The binder covers a mixed surface of its target, a ribosomal-protein-alanine N-acetyltransferase from an Acetobacteraceae bacterium: a helical stretch with exposed hydrophobic side chains, strands bearing glutamates and arginines, and a tyrosine-rich loop. It is a nanobody that reaches this surface mainly through CDR3, with help from CDR2.

Target sequence: MILKSEVEKEKRIMRPICMAHVPLLALIDEKCFASDLCWSADLFRSVLETGGWGEFLMLAEMPIGFYLCRSVAGETEILTLGILPEFQGKGLGKYLMESLFKGAKSYKAEEIFLEVEESNFAARRLYQNSGFKILGRRADYYGKGRDAFVMGFRPVWPE

Starting nanobody: QVQLVESGGGLVQAGGSLRLSCAASGRTFIINNMGWFRQAQGKEREFVATINWNNGDTYYTNSVKGRFTISRDDATNTVYLQMNSLKPEDTAIYYCAATQLRRYGYASDERLYLYWGQGTQVTVSS

Predicted starting complex, target first:
């Protein structure tokens, strides 16, 4: 119902992703990423079937972003995270990260990891502002001359 | 769609070598990791090796480290598995598989692979 109100005036919420949401998730992902970076619906399904977890960022009942993680033995990896372009630069990334950390806490994460393209300055800034530090670099990870930073965060969970 | 075709299987004596090939065709630009899985008679399919399509990073199951080498040829969209010092326990159907997932740390989970070849038989006799 995006046409009936200002998006910024509506309450934002986080909604868990389930298998029924896979087609919607793939549509949002396609709008967030270039064709060489976006995931197929089948990949989203496979990740969810193998223990992946995540949430949609909702605004006025419209999904405008998402994250997807996997957790094993105290390690949580952020596999993908996107916000629709028209909603970027509005502080919503921080809101999404706060909810992601609540999920990681429930999995008792001792470390949280991700890989991000070196040239993705907006994502890098979001992660650095969230407490992530650069741990390393993977040469040509996204293609020739397209390196990844490996970033990590060791949370101290509040009581 | 992505199609995968394996070749190079056969019968070999223990201690011998074989090289498997897997040619990818179709929408190959979506491939980010390719790998090999194998299934011995009466056993579950198991991970063997994977290679990152872009940077060549490799990962191997412990039982093949030092004996098997996975490699790629960008010009032909082909992945190879060089198998040396073969043992009878390496006897299996070997499957080539591909995934769009970039994170190689999870590339050993066969459920994350969307495209599969038909398999090629490798038999190692004593």
């Amino acid at each position: 119902m995006i046409l009936k109100s200002e998006v910024e005036k509506e309450k934002r919420i986080m909604r868990p992703i389930c298998m029924a949401h896979v087609p919607l998730l793939a549509l949002i992902d396609e709008k967030c990423f270039a064709s060489d970076l976006c995931w197929s619906a089948d990949l989203f399904r496979s990740v969810l079937e193998t223990g992946g977890w995540g949430e949609f960022l909702m605004l006025a009942e419209m999904p405008i972003g998402f994250y997807l993680c996997r957790s094993v033995a105290g390690e949580t990896e952020i596999l993908t995270l996107g916000i629709l372009p028209e909603f970027q630069g509005k502080g919503l990334g921080k809101y999404l990260m706060e909810s992601l950390f609540k999920g990681a806490k429930s999995y008792k994460a001792e470390e949280i990891f991700l890989e991000v393209e070196e040239s993705n300055f907006a994502a890098r800034r979001l992660y650095q502002n969230s407490g992530f530090k650069i741990l390393g670099r993977r040469a040509d990870y996204y293609g020739k001359g397209r390196d990844a930073f490996v970033m990590g965060f060791r949370p101290v969970w509040p009581e | 769609q992505v199609q995968l075709v394996e070749s190079g299987g056969g019968l070999v004596q223990a201690g011998g070598s074989l090289r498997l090939s897997c040619a990818a065709s179709g929408r190959t630009f979506i491939i980010n990791n390719m790998g090999w899985f194998r299934q011995a008679q009466g056993k579950e399919r198991e991970f063997v090796a994977t290679i990152n399509w872009n940077n060549g990073d490799t990962y191997y199951t412990n039982s093949v480290k030092g004996r098997f080498t996975i490699s790629r040829d960008d010009a032909t969209n082909t992945v190879y598995l060089q198998m040396n010092s073969l043992k009878p326990e390496d006897t299996a159907i070997y499957y080539c598989a591909a995934t769009q997932l970039r994170r190689y740390g999870y590339a050993s989970d066969e459920r994350l692979y969307l495209y599969w070849g038909q398999g090629t038989q490798v038999t190692v006799s004593s």

All structures and binding outcomes here are computed predictions, not measurements. Numbering is sequential along each chain. Each variant makes its swaps in the template, the best nanobody so far, and is compared with it.

## Variant 1: N55->I/L114->Y

For N55->I/L114->Y, predicted binding is far lower. In the template, N55 hydrogen-bonds to the backbone of target A139, and L114 rests against target D42 and L43. Isoleucine lacks a polar side chain and tyrosine may crowd the helix, but the variant has no reliable pose, and either swap could be responsible.

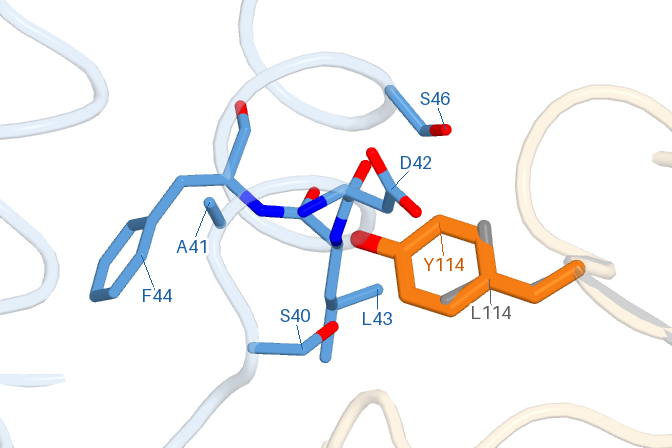
L114->Y near target D42 and L43, laid onto the template's pose, with the old side chain gray, the new one orange and target residues blue. In every panel, a dashed line is a polar contact in that particular model; the text goes by what most predictions agree on, which may be fewer bonds.

## Variant 2: R103->Q

R103->Q is a large predicted loss for binding. The arginine forms salt bridges with target E77 and E115 and hydrogen-bonds to the backbone of target I78. Glutamine yields no dependable pose, plausibly because it removes positive charge that this template needs opposite the acidic patch.

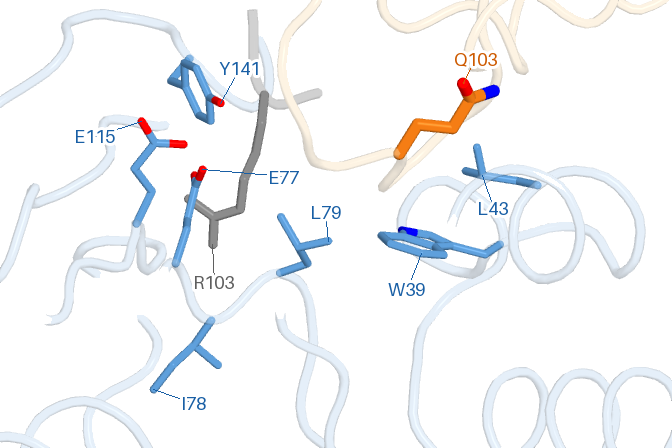
R103->Q, laid onto the template's pose, beside target E77, I78 and E115.

## Variant 3: Y104->E

In simulations of the complex, Y104->E binds about as favorably as the template. Packing against target R138 gives way to a salt bridge, while the binder's R103 loses contact with target I78 and L79. These changes may cancel, and the swap is not kept.

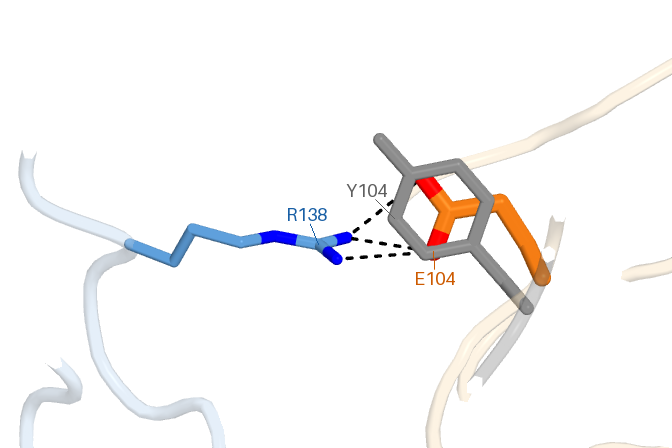
Y104->E beside target R138.

## Variant 4: G105->R/Y106->W

Grafting G105->R/Y106->W onto the template improves its predicted grip. Where glycine had no stable contact, arginine forms salt bridges with target E75 and E77 and lies against F113. Tryptophan keeps the tyrosine's packing on target R70 and E77, trades L79 for V72, and hydrogen-bonds to E77. Both appear to suit these acidic strands, and the pair enters the template.

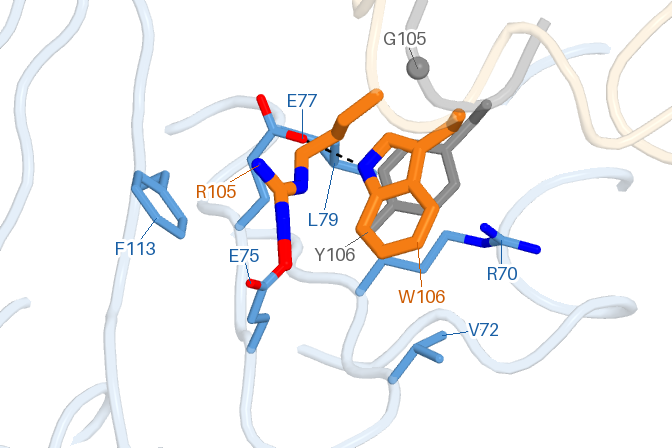
G105->R/Y106->W among target R70, V72, E75, E77 and F113.

## Variant 5: Q100->E/R102->P

Per the model, Q100->E/R102->P probably impairs recognition of the target. Glutamate keeps a hydrogen bond to target S40 but loses glutamine's bonds to the C38 and S40 backbone, likely because it has no amide hydrogens to donate. Proline stays against target Y141 but gives up the arginine's reach to D36 and Y142. The template stands.

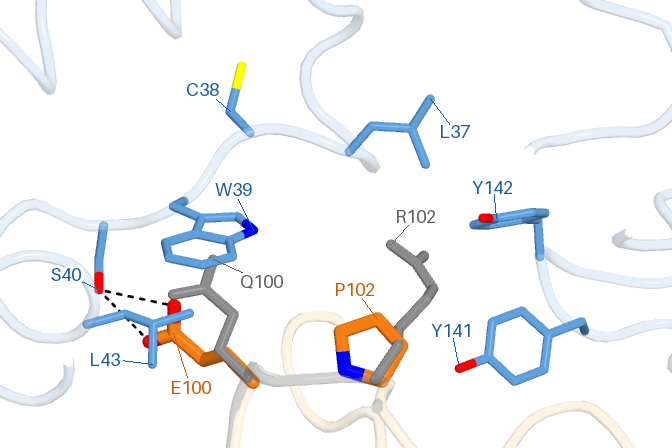
Q100->E/R102->P near target C38, S40, Y141 and Y142.

## Variant 6: R105->K/L112->A

For R105->K/L112->A, modelled binding is much lower, and no trustworthy pose emerges. Lysine keeps the charge but may not span target E75 and E77 as arginine's broad tip does. Alanine removes most of the side chain that covered target S46 and V47. Their effects cannot be separated.

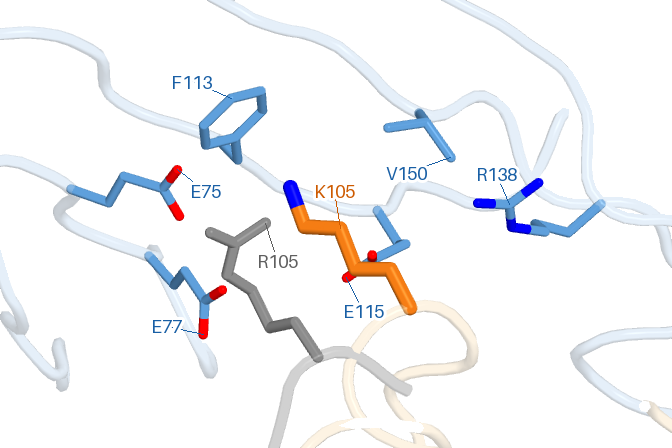
R105->K with target E75, E77 and F113.

## Variant 7: N55->Y

N55->Y is a heavy loss for predicted binding and leaves the pose uncertain. The asparagine bonded to the backbone of target A139 and sat against D140. Its replacement also features in variant 1, which suggests that this loop needs a compact polar partner.

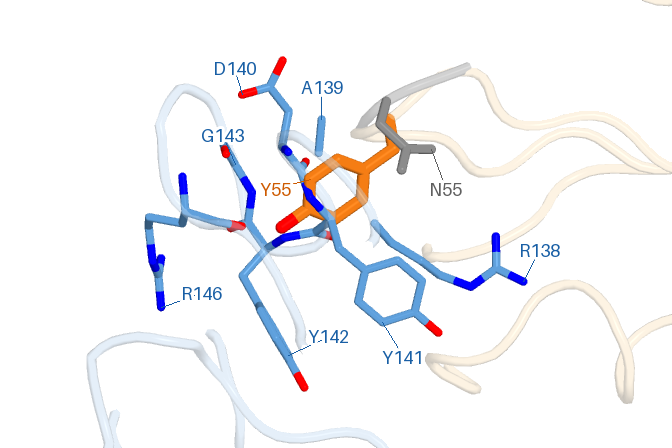
N55->Y, laid onto the template's pose, beside target A139 and D140.

## Variant 8: D57->Y

In simulations, D57->Y binds far less favorably than the template, where this CDR2 aspartate forms a salt bridge with target R138. No convincing pose is found for the tyrosine, so lost charge and added bulk are both possible causes.

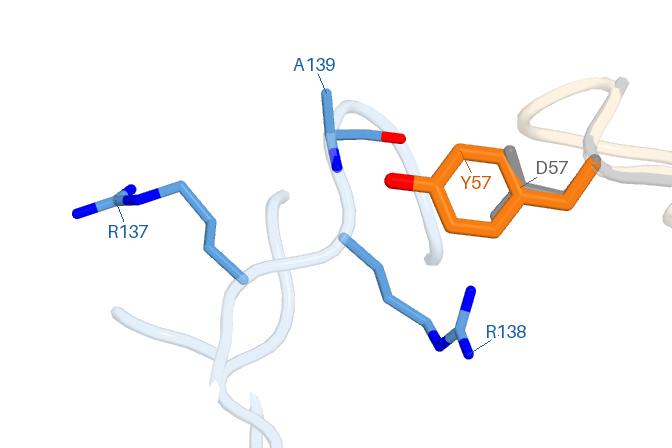
D57->Y, laid onto the template's pose, near target R138.

## Variant 9: R103->T

Introducing R103->T strengthens the template's predicted grip. The salt bridges to target E77 and E115 disappear. Threonine instead touches and hydrogen-bonds to E77, while its backbone bonds to target Y141. Unlike in variant 2, the binder now has R105 to pair with the acidic patch, which may free position 103 for a small polar residue. T103 is carried forward.

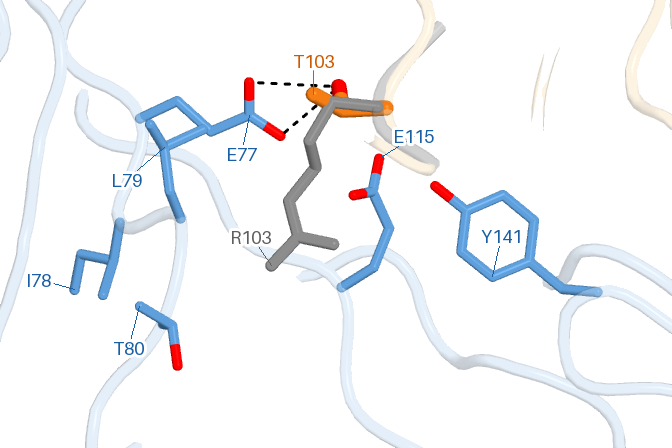
R103->T with target E77, E115 and Y141.

## Variant 10: Y104->P

According to the model, Y104->P probably enhances recognition. Proline still leans on target R138, though without the tyrosine's hydrogen bond, and the backbone of binder R111 gains a bond to target S46. The local contacts hardly explain the gain, but proline may stiffen CDR3 in a suitable shape. It joins the template.

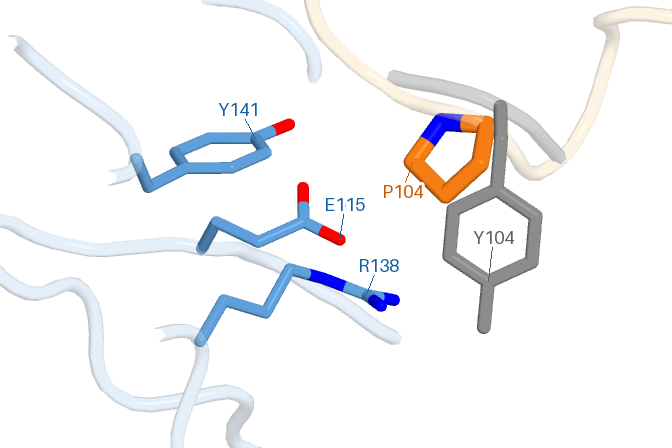
Y104->P beside target R138.

## Variant 11: N54->K/Y59->I

For N54->K/Y59->I, computed binding is roughly steady. Asparagine bonded to the backbone of target Y141, whereas lysine only grazes that loop. Isoleucine drops the tyrosine's hydrogen bond to target R138. These contacts seem dispensable, unless the swaps offset one another. Neither is adopted here.

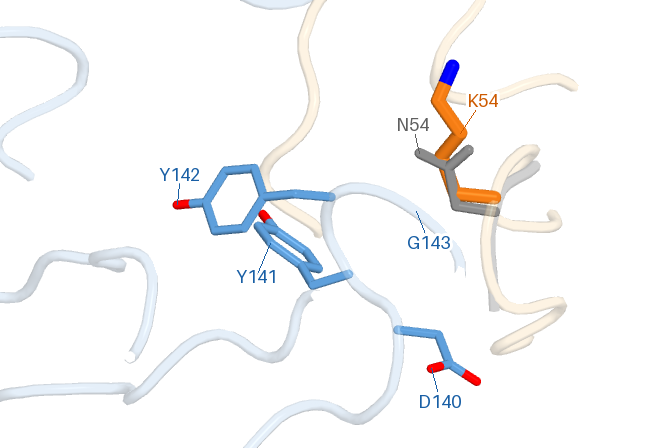
N54->K beside the target loop from D140 to G143.

## Variant 12: W106->H/D109->N

W106->H/D109->N is a major predicted loss for binding. Histidine hydrogen-bonds to target R70 and E77 but no longer packs against V72 or E77. Neutral asparagine gives up the salt bridge to R70, and binder R111 loses its backbone bond to target S46. The smaller ring, the missing charge or both may be responsible.

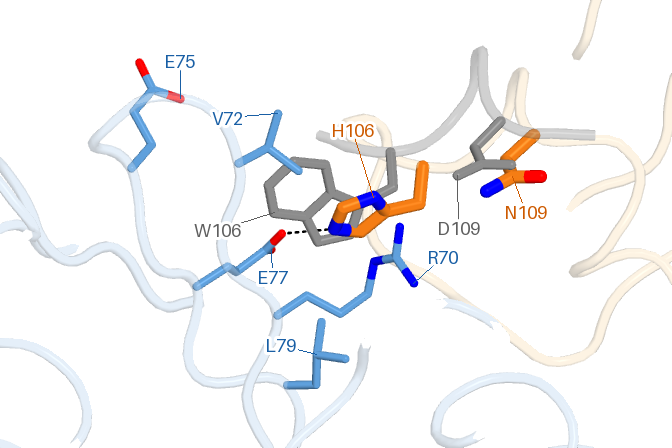
W106->H/D109->N near target R70, V72 and E77.

## Variant 13: R105->G

In the simulated complex, R105->G binds much less favorably than the template. The salt bridges to target E75 and E77 vanish and the pose shifts. Binder Q100 comes off target W39, T103 loses its bond to E77, and P104 leaves R138. This single swap points to R105 as an anchor for the whole loop, at least with threonine at 103.

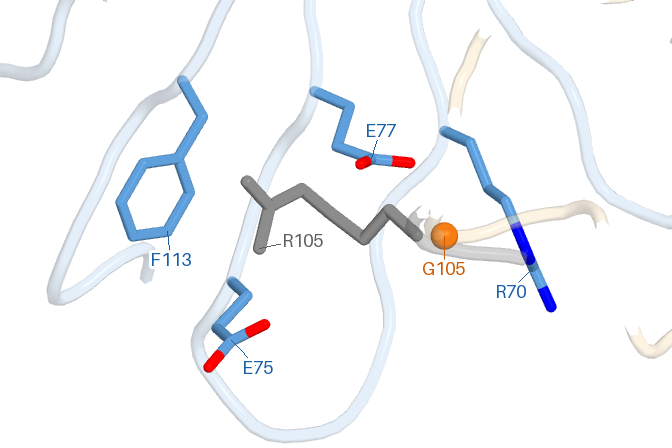
R105->G with target E75, E77 and F113.

## Variant 14: R102->W/T103->Y

Grafting on R102->W/T103->Y greatly loosens the predicted grip. Tryptophan stays against target Y141 but loses Y142 and the arginine's bonds to the D36 and Y141 backbone. Tyrosine reaches target L79 and E115 but drops threonine's bonds to E77 and Y141. The new packing apparently cannot replace these polar links, and the template is unchanged.

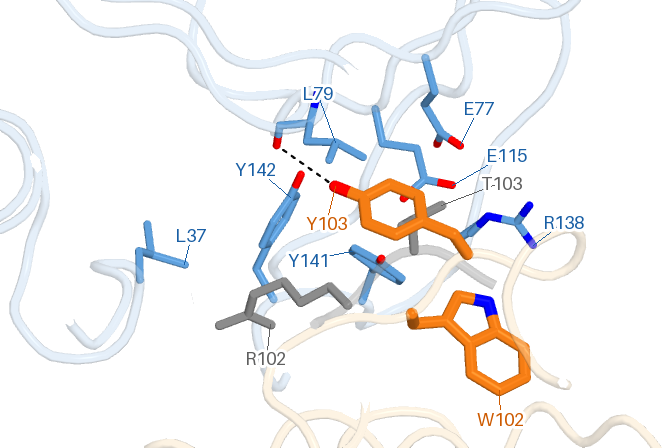
R102->W/T103->Y among target E77, L79, E115, Y141 and Y142.

## Variant 15: F29->D/Y59->I

Per the model, F29->D/Y59->I probably improves recognition. Position 29, in CDR1, has no lasting target contact before or after, and isoleucine again forfeits the bond to target R138. The contacts do not explain the gain. Y59->I had a different partner in variant 11, so neither swap is isolated. Both enter the template.

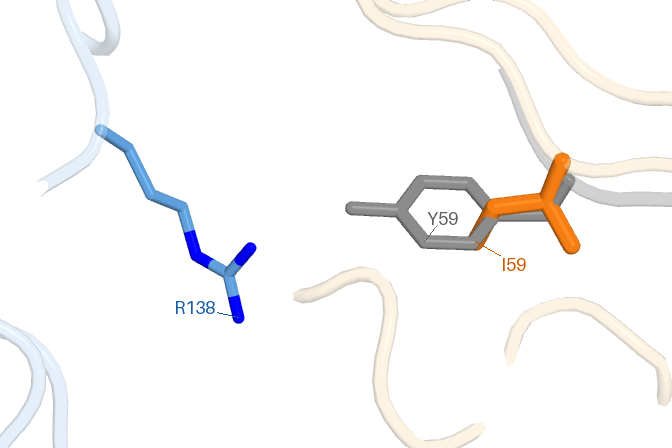
Y59->I near target R138.

## Variant 16: Q100->E/P104->R

For Q100->E/P104->R, predicted binding is lower. Glutamate again loses the bonds to the target's C38 and S40 backbone, along with packing on W39 and L43. Arginine brings a like charge close to target R138. Binder N52 and N54 gain packing on target Y141, but R102 loses its own backbone's bond to that residue. Either swap could contribute, and both are dropped.

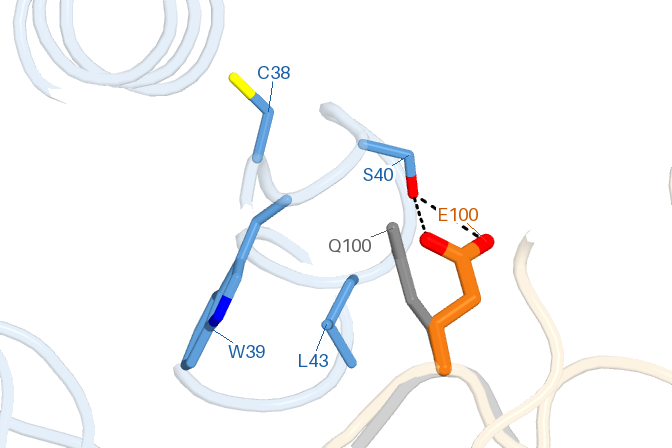
Q100->E beside target C38, W39, S40 and L43.

## The resulting design

The best design is variant 15, which carries F29->D/Y59->I/R103->T/Y104->P/G105->R/Y106->W. It is predicted to bind far better than the starting nanobody, with a confidently modelled interface.

Final nanobody: QVQLVESGGGLVQAGGSLRLSCAASGRTDIINNMGWFRQAQGKEREFVATINWNNGDTIYTNSVKGRFTISRDDATNTVYLQMNSLKPEDTAIYYCAATQLRTPRWASDERLYLYWGQGTQVTVSS

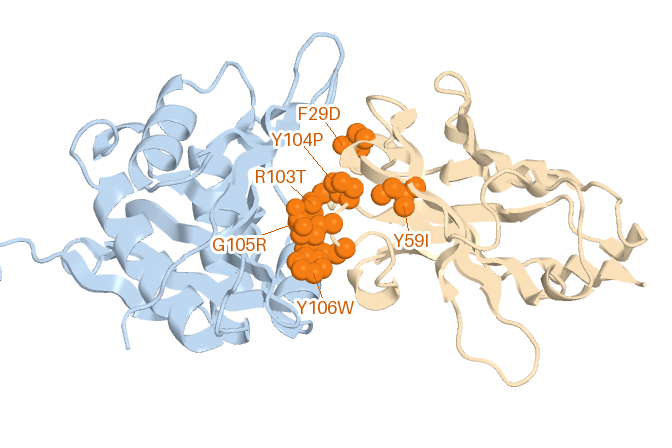
The whole final complex, with the target pale blue, the binder pale orange and side chains that differ from the start as orange spheres.

## What the target wants

The predictions favor a CDR3 anchored on the target's acidic strands, with arginine at binder position 105 bridging E75 and E77. With that in place, they prefer small, polar threonine at 103 and proline at 104. Beside the anchor, the favored designs keep a broad aromatic at 106 over target V72 and E77, and an aspartate at 109 opposite R70.

They also keep side chains that can bond to exposed target backbone: glutamine at binder position 100, arginine at 102 and asparagine at 55. Binder leucines 101, 112 and 114 cover the hydrophobic patch of target W39, L43 and V47. Much of this evidence comes from paired swaps, and L101 is untested.

The predictions argue against removing R105, replacing R103 with glutamine while that anchor is absent, and putting tyrosine at 55 or 57. More tentatively, they disfavor glutamate at 100, paired aromatics at 102 and 103, and a positive charge at 104 facing target R138.